User: The target is a bacterial putative integron gene cassette protein: MPAVSVQITRYVDDHFPGFVECVIVDALGATHTFVEKVPVVSAESLSAASTYPCSGEIECEICREWQDAEGLAFSNVRIESPWGVESTSGEAEFTVSSSQLRHAGPCV

The starting nanobody is: QVQLQESGGGLVQAGGSLRLSCAASGSTFSIDAMGWYRQAPGKEREFVAGIYKGGNTEYADSVKGRFTISRDNDTVYLQMNSLKPEDTAVYYCAADDPLNRSRGGDMAYWGQGTQVTVSS

How does it sit on the target?

Advisor: All structures and binding outcomes here are computed, not measured. Residues are numbered sequentially along each chain, not by an antibody scheme.

The binder's Ala33, Phe47, Tyr52, Glu58 and Met107 gather around target Phe16, while its Asp32 and Asp96 form salt bridges with target Lys37. In the binder's CDR3 loop, Pro98 and Leu99 lie against target Trp83, and Arg101 and Arg103 pair with target Glu36 and Asp13, respectively. This is our initial parent sequence, and every mutation is in the binder.

User: Asp96 touches target Pro17 as well as Lys37. Tell me what asparagine in place of Asp96 does to affinity.

Advisor: It lowers predicted affinity sharply, and the variant has no reliable pose. Asparagine is similar in size but uncharged, so losing the salt bridge is the likely cause.

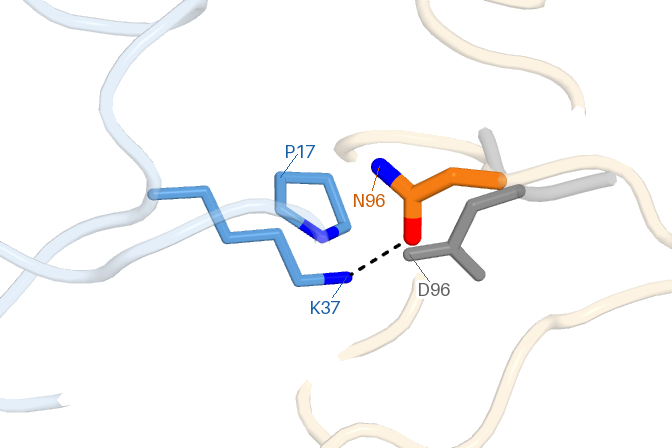
Asparagine (orange) in place of Asp96 (gray), with target Pro17 and Lys37 (blue). Dashes in these pictures mark polar contacts in a single prediction; the discussion ignores those that don't recur across predictions.

User: Glu58 rests against target Phe16. Does histidine in place of Glu58 improve binding, or is it a liability?

Advisor: Neither; it's predicted to be neutral. Histidine keeps that contact and adds a hydrogen bond to target Ser45, which may only replace a bond to water.

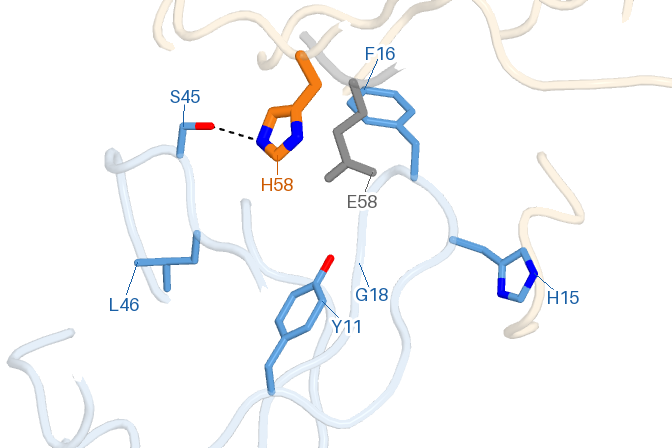
Histidine in place of Glu58, with target residues including Phe16 and Ser45.

User: Besides pairing with target Asp13, Arg103 touches target Phe19 and hydrogen-bonds to the Val12 backbone. Does tyrosine in place of Arg103 help or hurt?

Advisor: It hurts predicted binding, leaving the pose uncertain. A tyrosine ring could offer packing, but probably cannot make up for the missing positive charge.

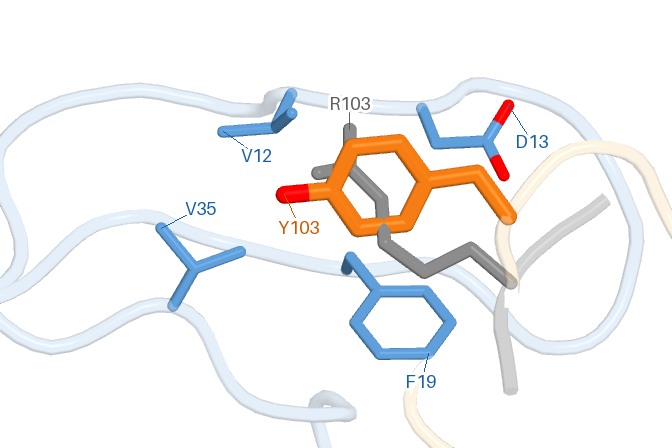
Tyrosine in place of Arg103, with target Val12, Asp13, Phe19 and Val35.

User: Asn56 touches target Ser45 and hydrogen-bonds to the backbone of target Glu44. What verdict would you give serine in place of Asn56?

Advisor: Neutral; modelled binding is flat. Serine keeps the Ser45 contact without the hydrogen bond, while binder Arg101 gains bonds to the target backbone. The lost bond seems dispensable or compensated.

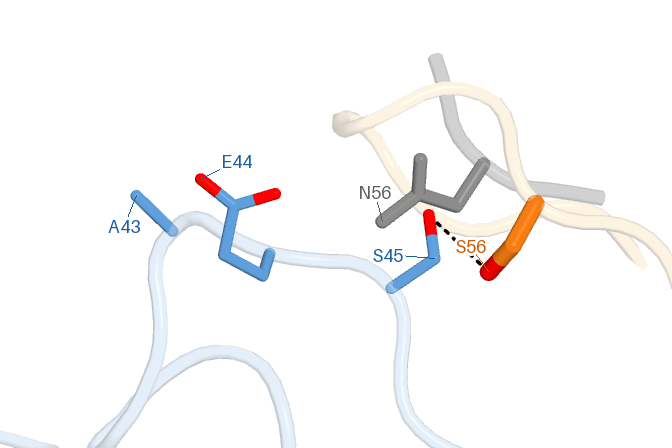
Serine in place of Asn56, with target Ala43, Glu44 and Ser45.

User: Gly50 just grazes target Phe16. Tell me what arginine in place of Gly50 does to affinity.

Advisor: Predicted affinity falls steeply, and no dependable pose emerges. A long, charged side chain probably crowds the space that receives Phe16.

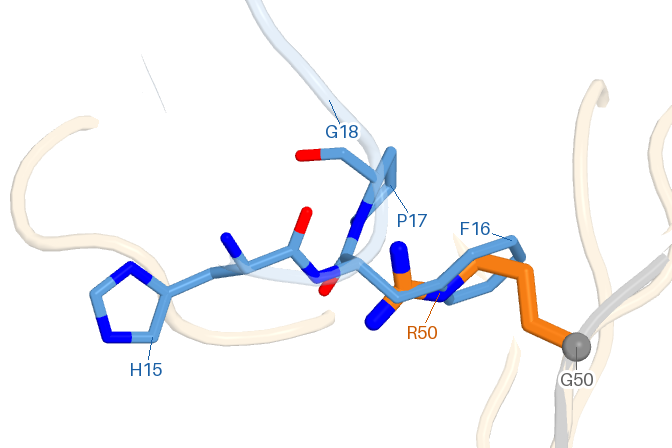
Arginine in place of Gly50, laid onto the parent's pose, with target His15, Phe16, Pro17 and Gly18.

User: Asp32 pairs with target Lys37 and touches target Pro39. Is threonine in place of Asp32 an improvement or a liability?

Advisor: A predicted liability, with no trustworthy placement of the binder. Together with the Asp96 variant, this suggests that Lys37 prefers both acidic partners.

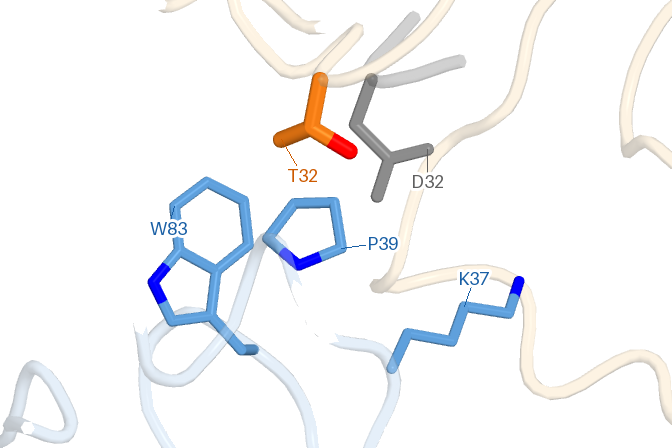
Threonine in place of Asp32, with target Lys37, Pro39 and Trp83.

User: Asp97 hydrogen-bonds to target Lys37 through its own backbone. Does isoleucine in place of Asp97 help or hurt?

Advisor: Neither, in the prediction. The bond survives, while binder Gly104 gains one to target Asp13 and binder Leu99 leaves target Trp83. A contact made through the backbone likely explains why such a different side chain is tolerated.

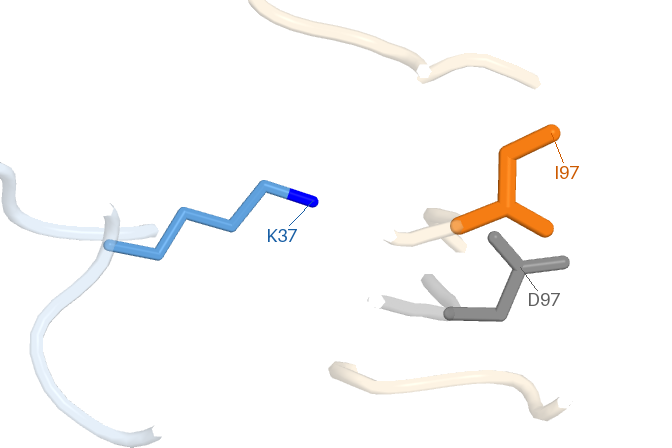
Isoleucine in place of Asp97, with target Lys37.

User: What is your verdict on serine in place of Arg103, the residue meeting target Val12, Asp13 and Phe19?

Advisor: Unfavourable; computed binding goes down, and the pose is unresolved. Serine presumably lacks both the reach and the charge for those contacts.

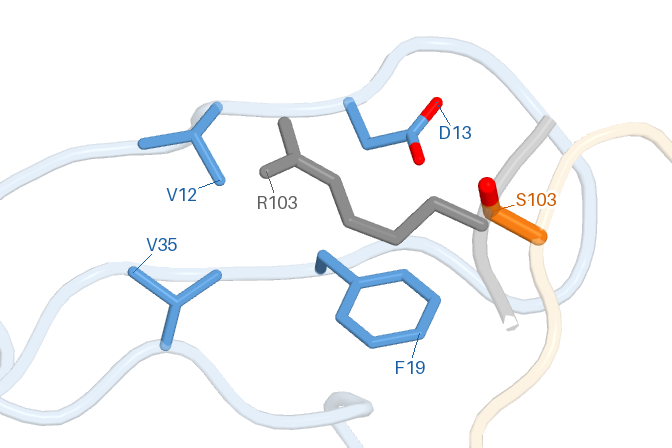
Serine in place of Arg103, with target Val12, Asp13, Phe19 and Val35.

User: Gly105 brushes target His15 and Phe16. Tell me what serine in place of Gly105 does to affinity.

Advisor: It lowers expected affinity. The variant cannot be placed with confidence, and glycine's faint contacts don't explain the loss.

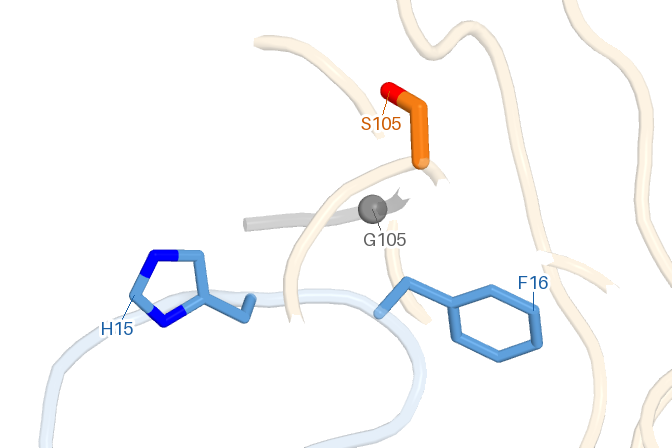
Serine in place of Gly105, with target His15 and Phe16.

User: Back at the contact with target Val12, Asp13 and Phe19, does asparagine in place of Arg103 improve binding, or is it a liability?

Advisor: It's a predicted liability, again without a reliable pose. Tyrosine, serine and asparagine can all form hydrogen bonds, so arginine's charge and long reach appear to be what matters.

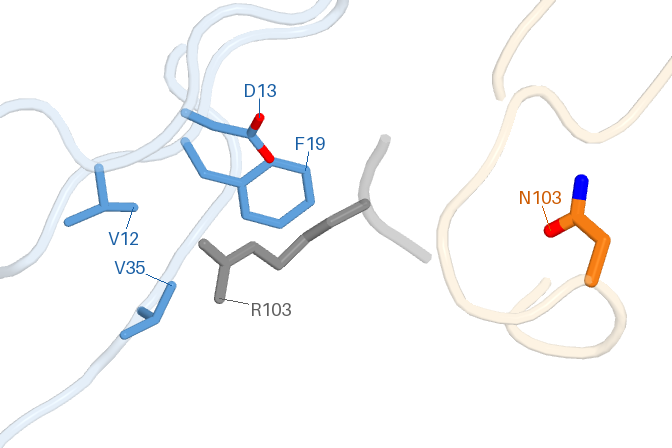
Asparagine in place of Arg103, laid onto the parent's pose, with target Val12, Asp13, Phe19 and Val35.

User: Leu99 lies against target Trp83. Does phenylalanine in place of Leu99 help or hurt?

Advisor: It helps predicted binding, and this variant becomes the parent sequence. Phenylalanine touches target Trp83 and Gly84. Binder Ser30 also meets Trp83, and binder Arg101 hydrogen-bonds to the backbone of both target residues. A broad aromatic face probably suits the tryptophan better than leucine's branched chain.

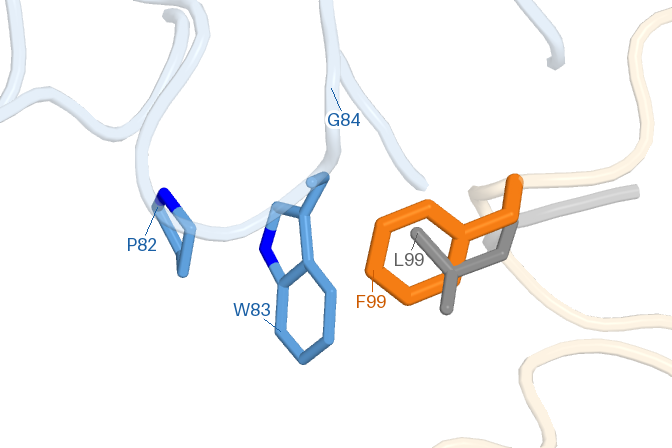
Phenylalanine in place of Leu99, with target Pro82, Trp83 and Gly84.

User: Gly54 makes no consistent contact with the target. What verdict would you give tyrosine in place of Gly54?

Advisor: Favourable; modelled binding goes up, and the mutation joins Phe99 in the parent sequence. Tyrosine reaches target Pro39, Ser42 and Ala43, likely burying surface that glycine leaves uncovered.

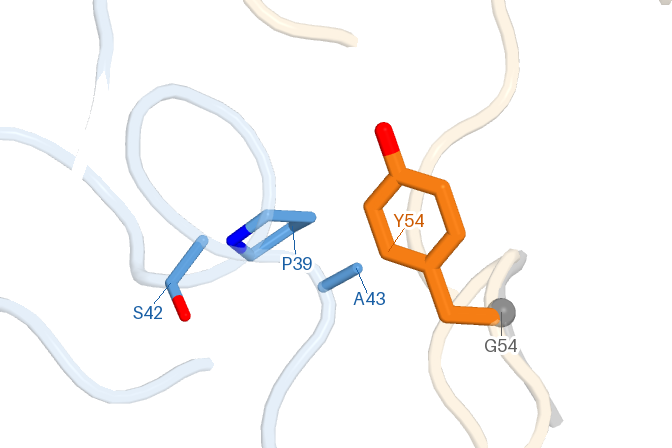
Tyrosine in place of Gly54, with target Pro39, Ser42 and Ala43.

User: Pro98 touches target Trp83. Tell me what methionine in place of Pro98 does to affinity.

Advisor: It raises predicted affinity and is carried forward too. Methionine keeps Trp83 and adds target Val40, so its flexible, nonpolar chain plausibly bridges the two. Elsewhere, binder Asn100 gains a backbone hydrogen bond to target Lys37, and binder Arg103 loses its packing against target Asp13.

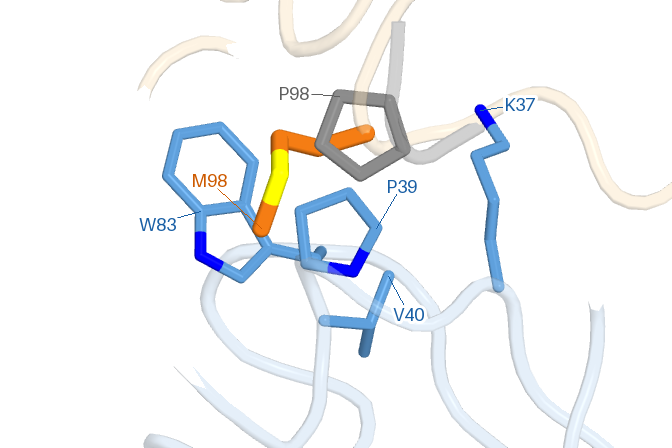
Methionine in place of Pro98, with target Lys37, Pro39, Val40 and Trp83.

User: Tyr52 contacts target Phe16, Pro17 and Pro39, and hydrogen-bonds to the backbone of target Gly18. Does threonine in place of Tyr52 improve binding, or is it a liability?

Advisor: It improves computed binding and enters the parent sequence. Threonine retains only the Phe16 contact. Binder Asn56 gains a bond to the backbone of target Ala43, and binder Asp96 and Arg103 settle against target Lys37 and Asp13. Other contacts go, including binder Tyr37's bond to the Phe16 backbone. The smaller residue may let the interface reseat, though the contacts alone don't explain the gain.

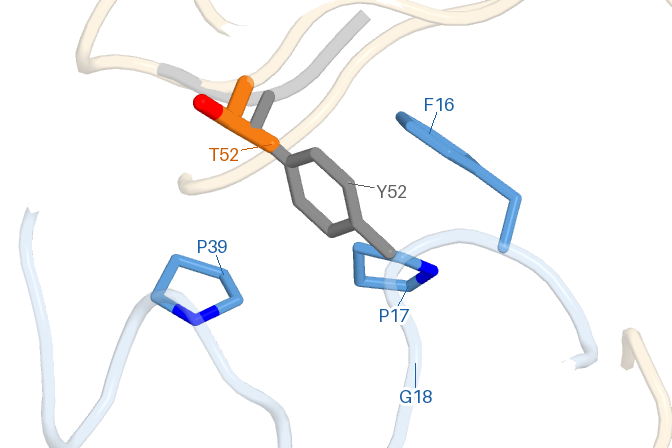
Threonine in place of Tyr52, with target Phe16, Pro17, Gly18 and Pro39.

User: Met98 now spans target Val40 and Trp83. Does tryptophan in place of Met98 help or hurt?

Advisor: It hurts predicted binding badly, so methionine stays. Tryptophan touches target Pro82 and Trp83 but gives up Val40, and binder Phe29 loses its contact with Trp83. The rigid, bulky ring probably cannot fit where methionine does.

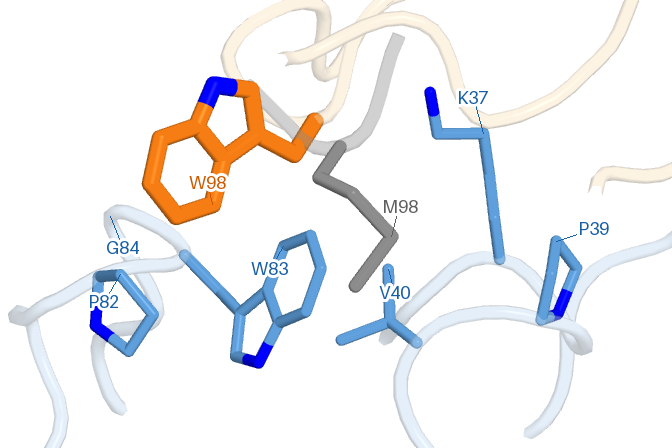
Tryptophan in place of Met98, with target residues including Val40, Pro82 and Trp83.

User: In this parent, Gly105 only skims target His15. What is your verdict on histidine in place of Gly105?

Advisor: Neutral; expected binding is about level, and the parent stands. Histidine lightly brushes target Phe19, while some contacts with target Lys37 and Trp83 drop away. It seems to fit without adding much.

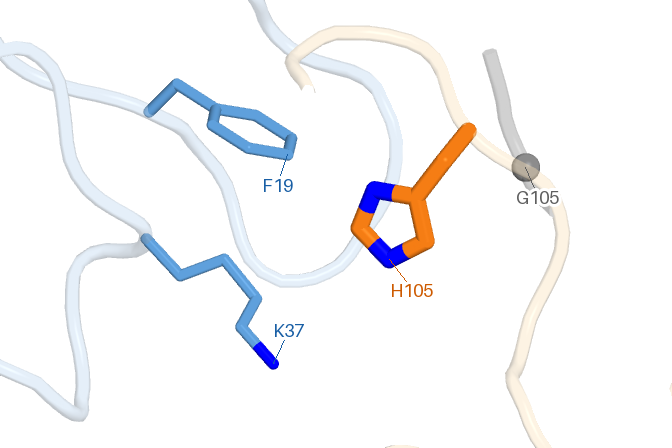
Histidine in place of Gly105, with the parent laid onto the variant's pose and target Phe19 and Lys37 shown.

User: Starting from that same faint His15 contact, tell me what arginine in place of Gly105 does to affinity.

Advisor: It leaves predicted affinity essentially unchanged, so glycine stays. Arginine rests against target His15 and binder Arg103 reaches target Val35, but losses at target Lys37 and Trp83 may offset this. Size alone cannot explain serine's earlier setback, which occurs in a different parent.

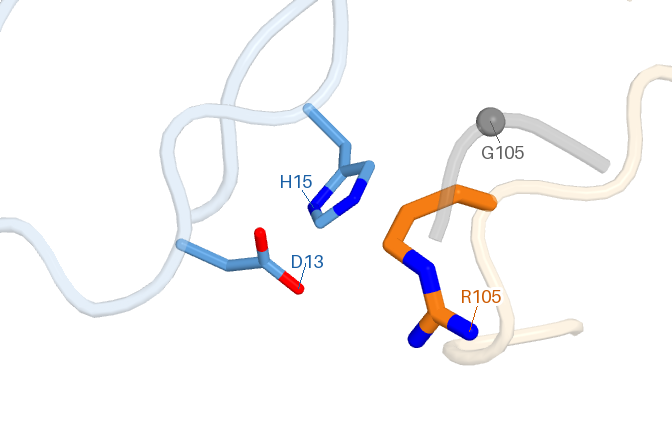
Arginine in place of Gly105, with target Asp13 and His15.

User: Which design comes out best overall?

Advisor: The one with threonine in place of Tyr52, tyrosine in place of Gly54, methionine in place of Pro98 and phenylalanine in place of Leu99. It is predicted to bind far better than the start, with a confidently modelled interface.

Its sequence is: QVQLQESGGGLVQAGGSLRLSCAASGSTFSIDAMGWYRQAPGKEREFVAGITKYGNTEYADSVKGRFTISRDNDTVYLQMNSLKPEDTAVYYCAADDMFNRSRGGDMAYWGQGTQVTVSS

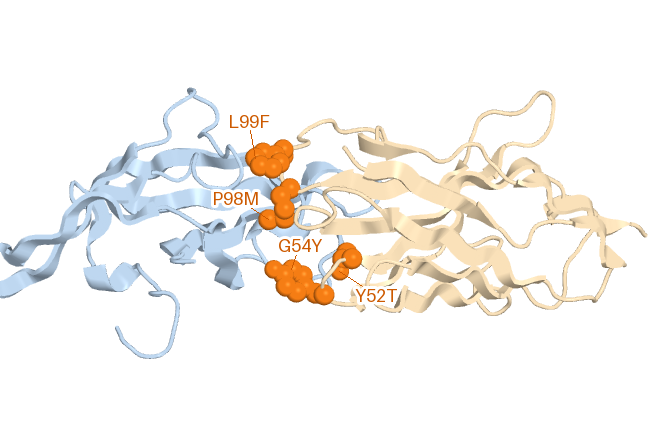
The whole final complex, with the target pale blue, the binder pale orange and side chains that differ from the start as orange spheres.

User: What does this target want from a binder?

Advisor: The predictions favour matched charges: binder aspartates at 32 and 96 for target Lys37, and arginine at 103 for target Asp13 and its surroundings. They also favour fitted nonpolar packing, with flexible methionine at binder position 98 across target Val40 and Trp83, aromatic phenylalanine at 99 against Trp83, and tyrosine at 54 over target Pro39, Ser42 and Ala43. Near target Phe16, they prefer small binder residues, glycine at 50 and threonine at 52.

Binder positions 56, 58 and 97 tolerate the mutations tried, and none at 105 brings a gain, so an added contact need not mean better predicted binding. The changes to avoid are removing the charge at 32, 96 or 103, putting a large charged residue at 50, and enlarging 98 to tryptophan.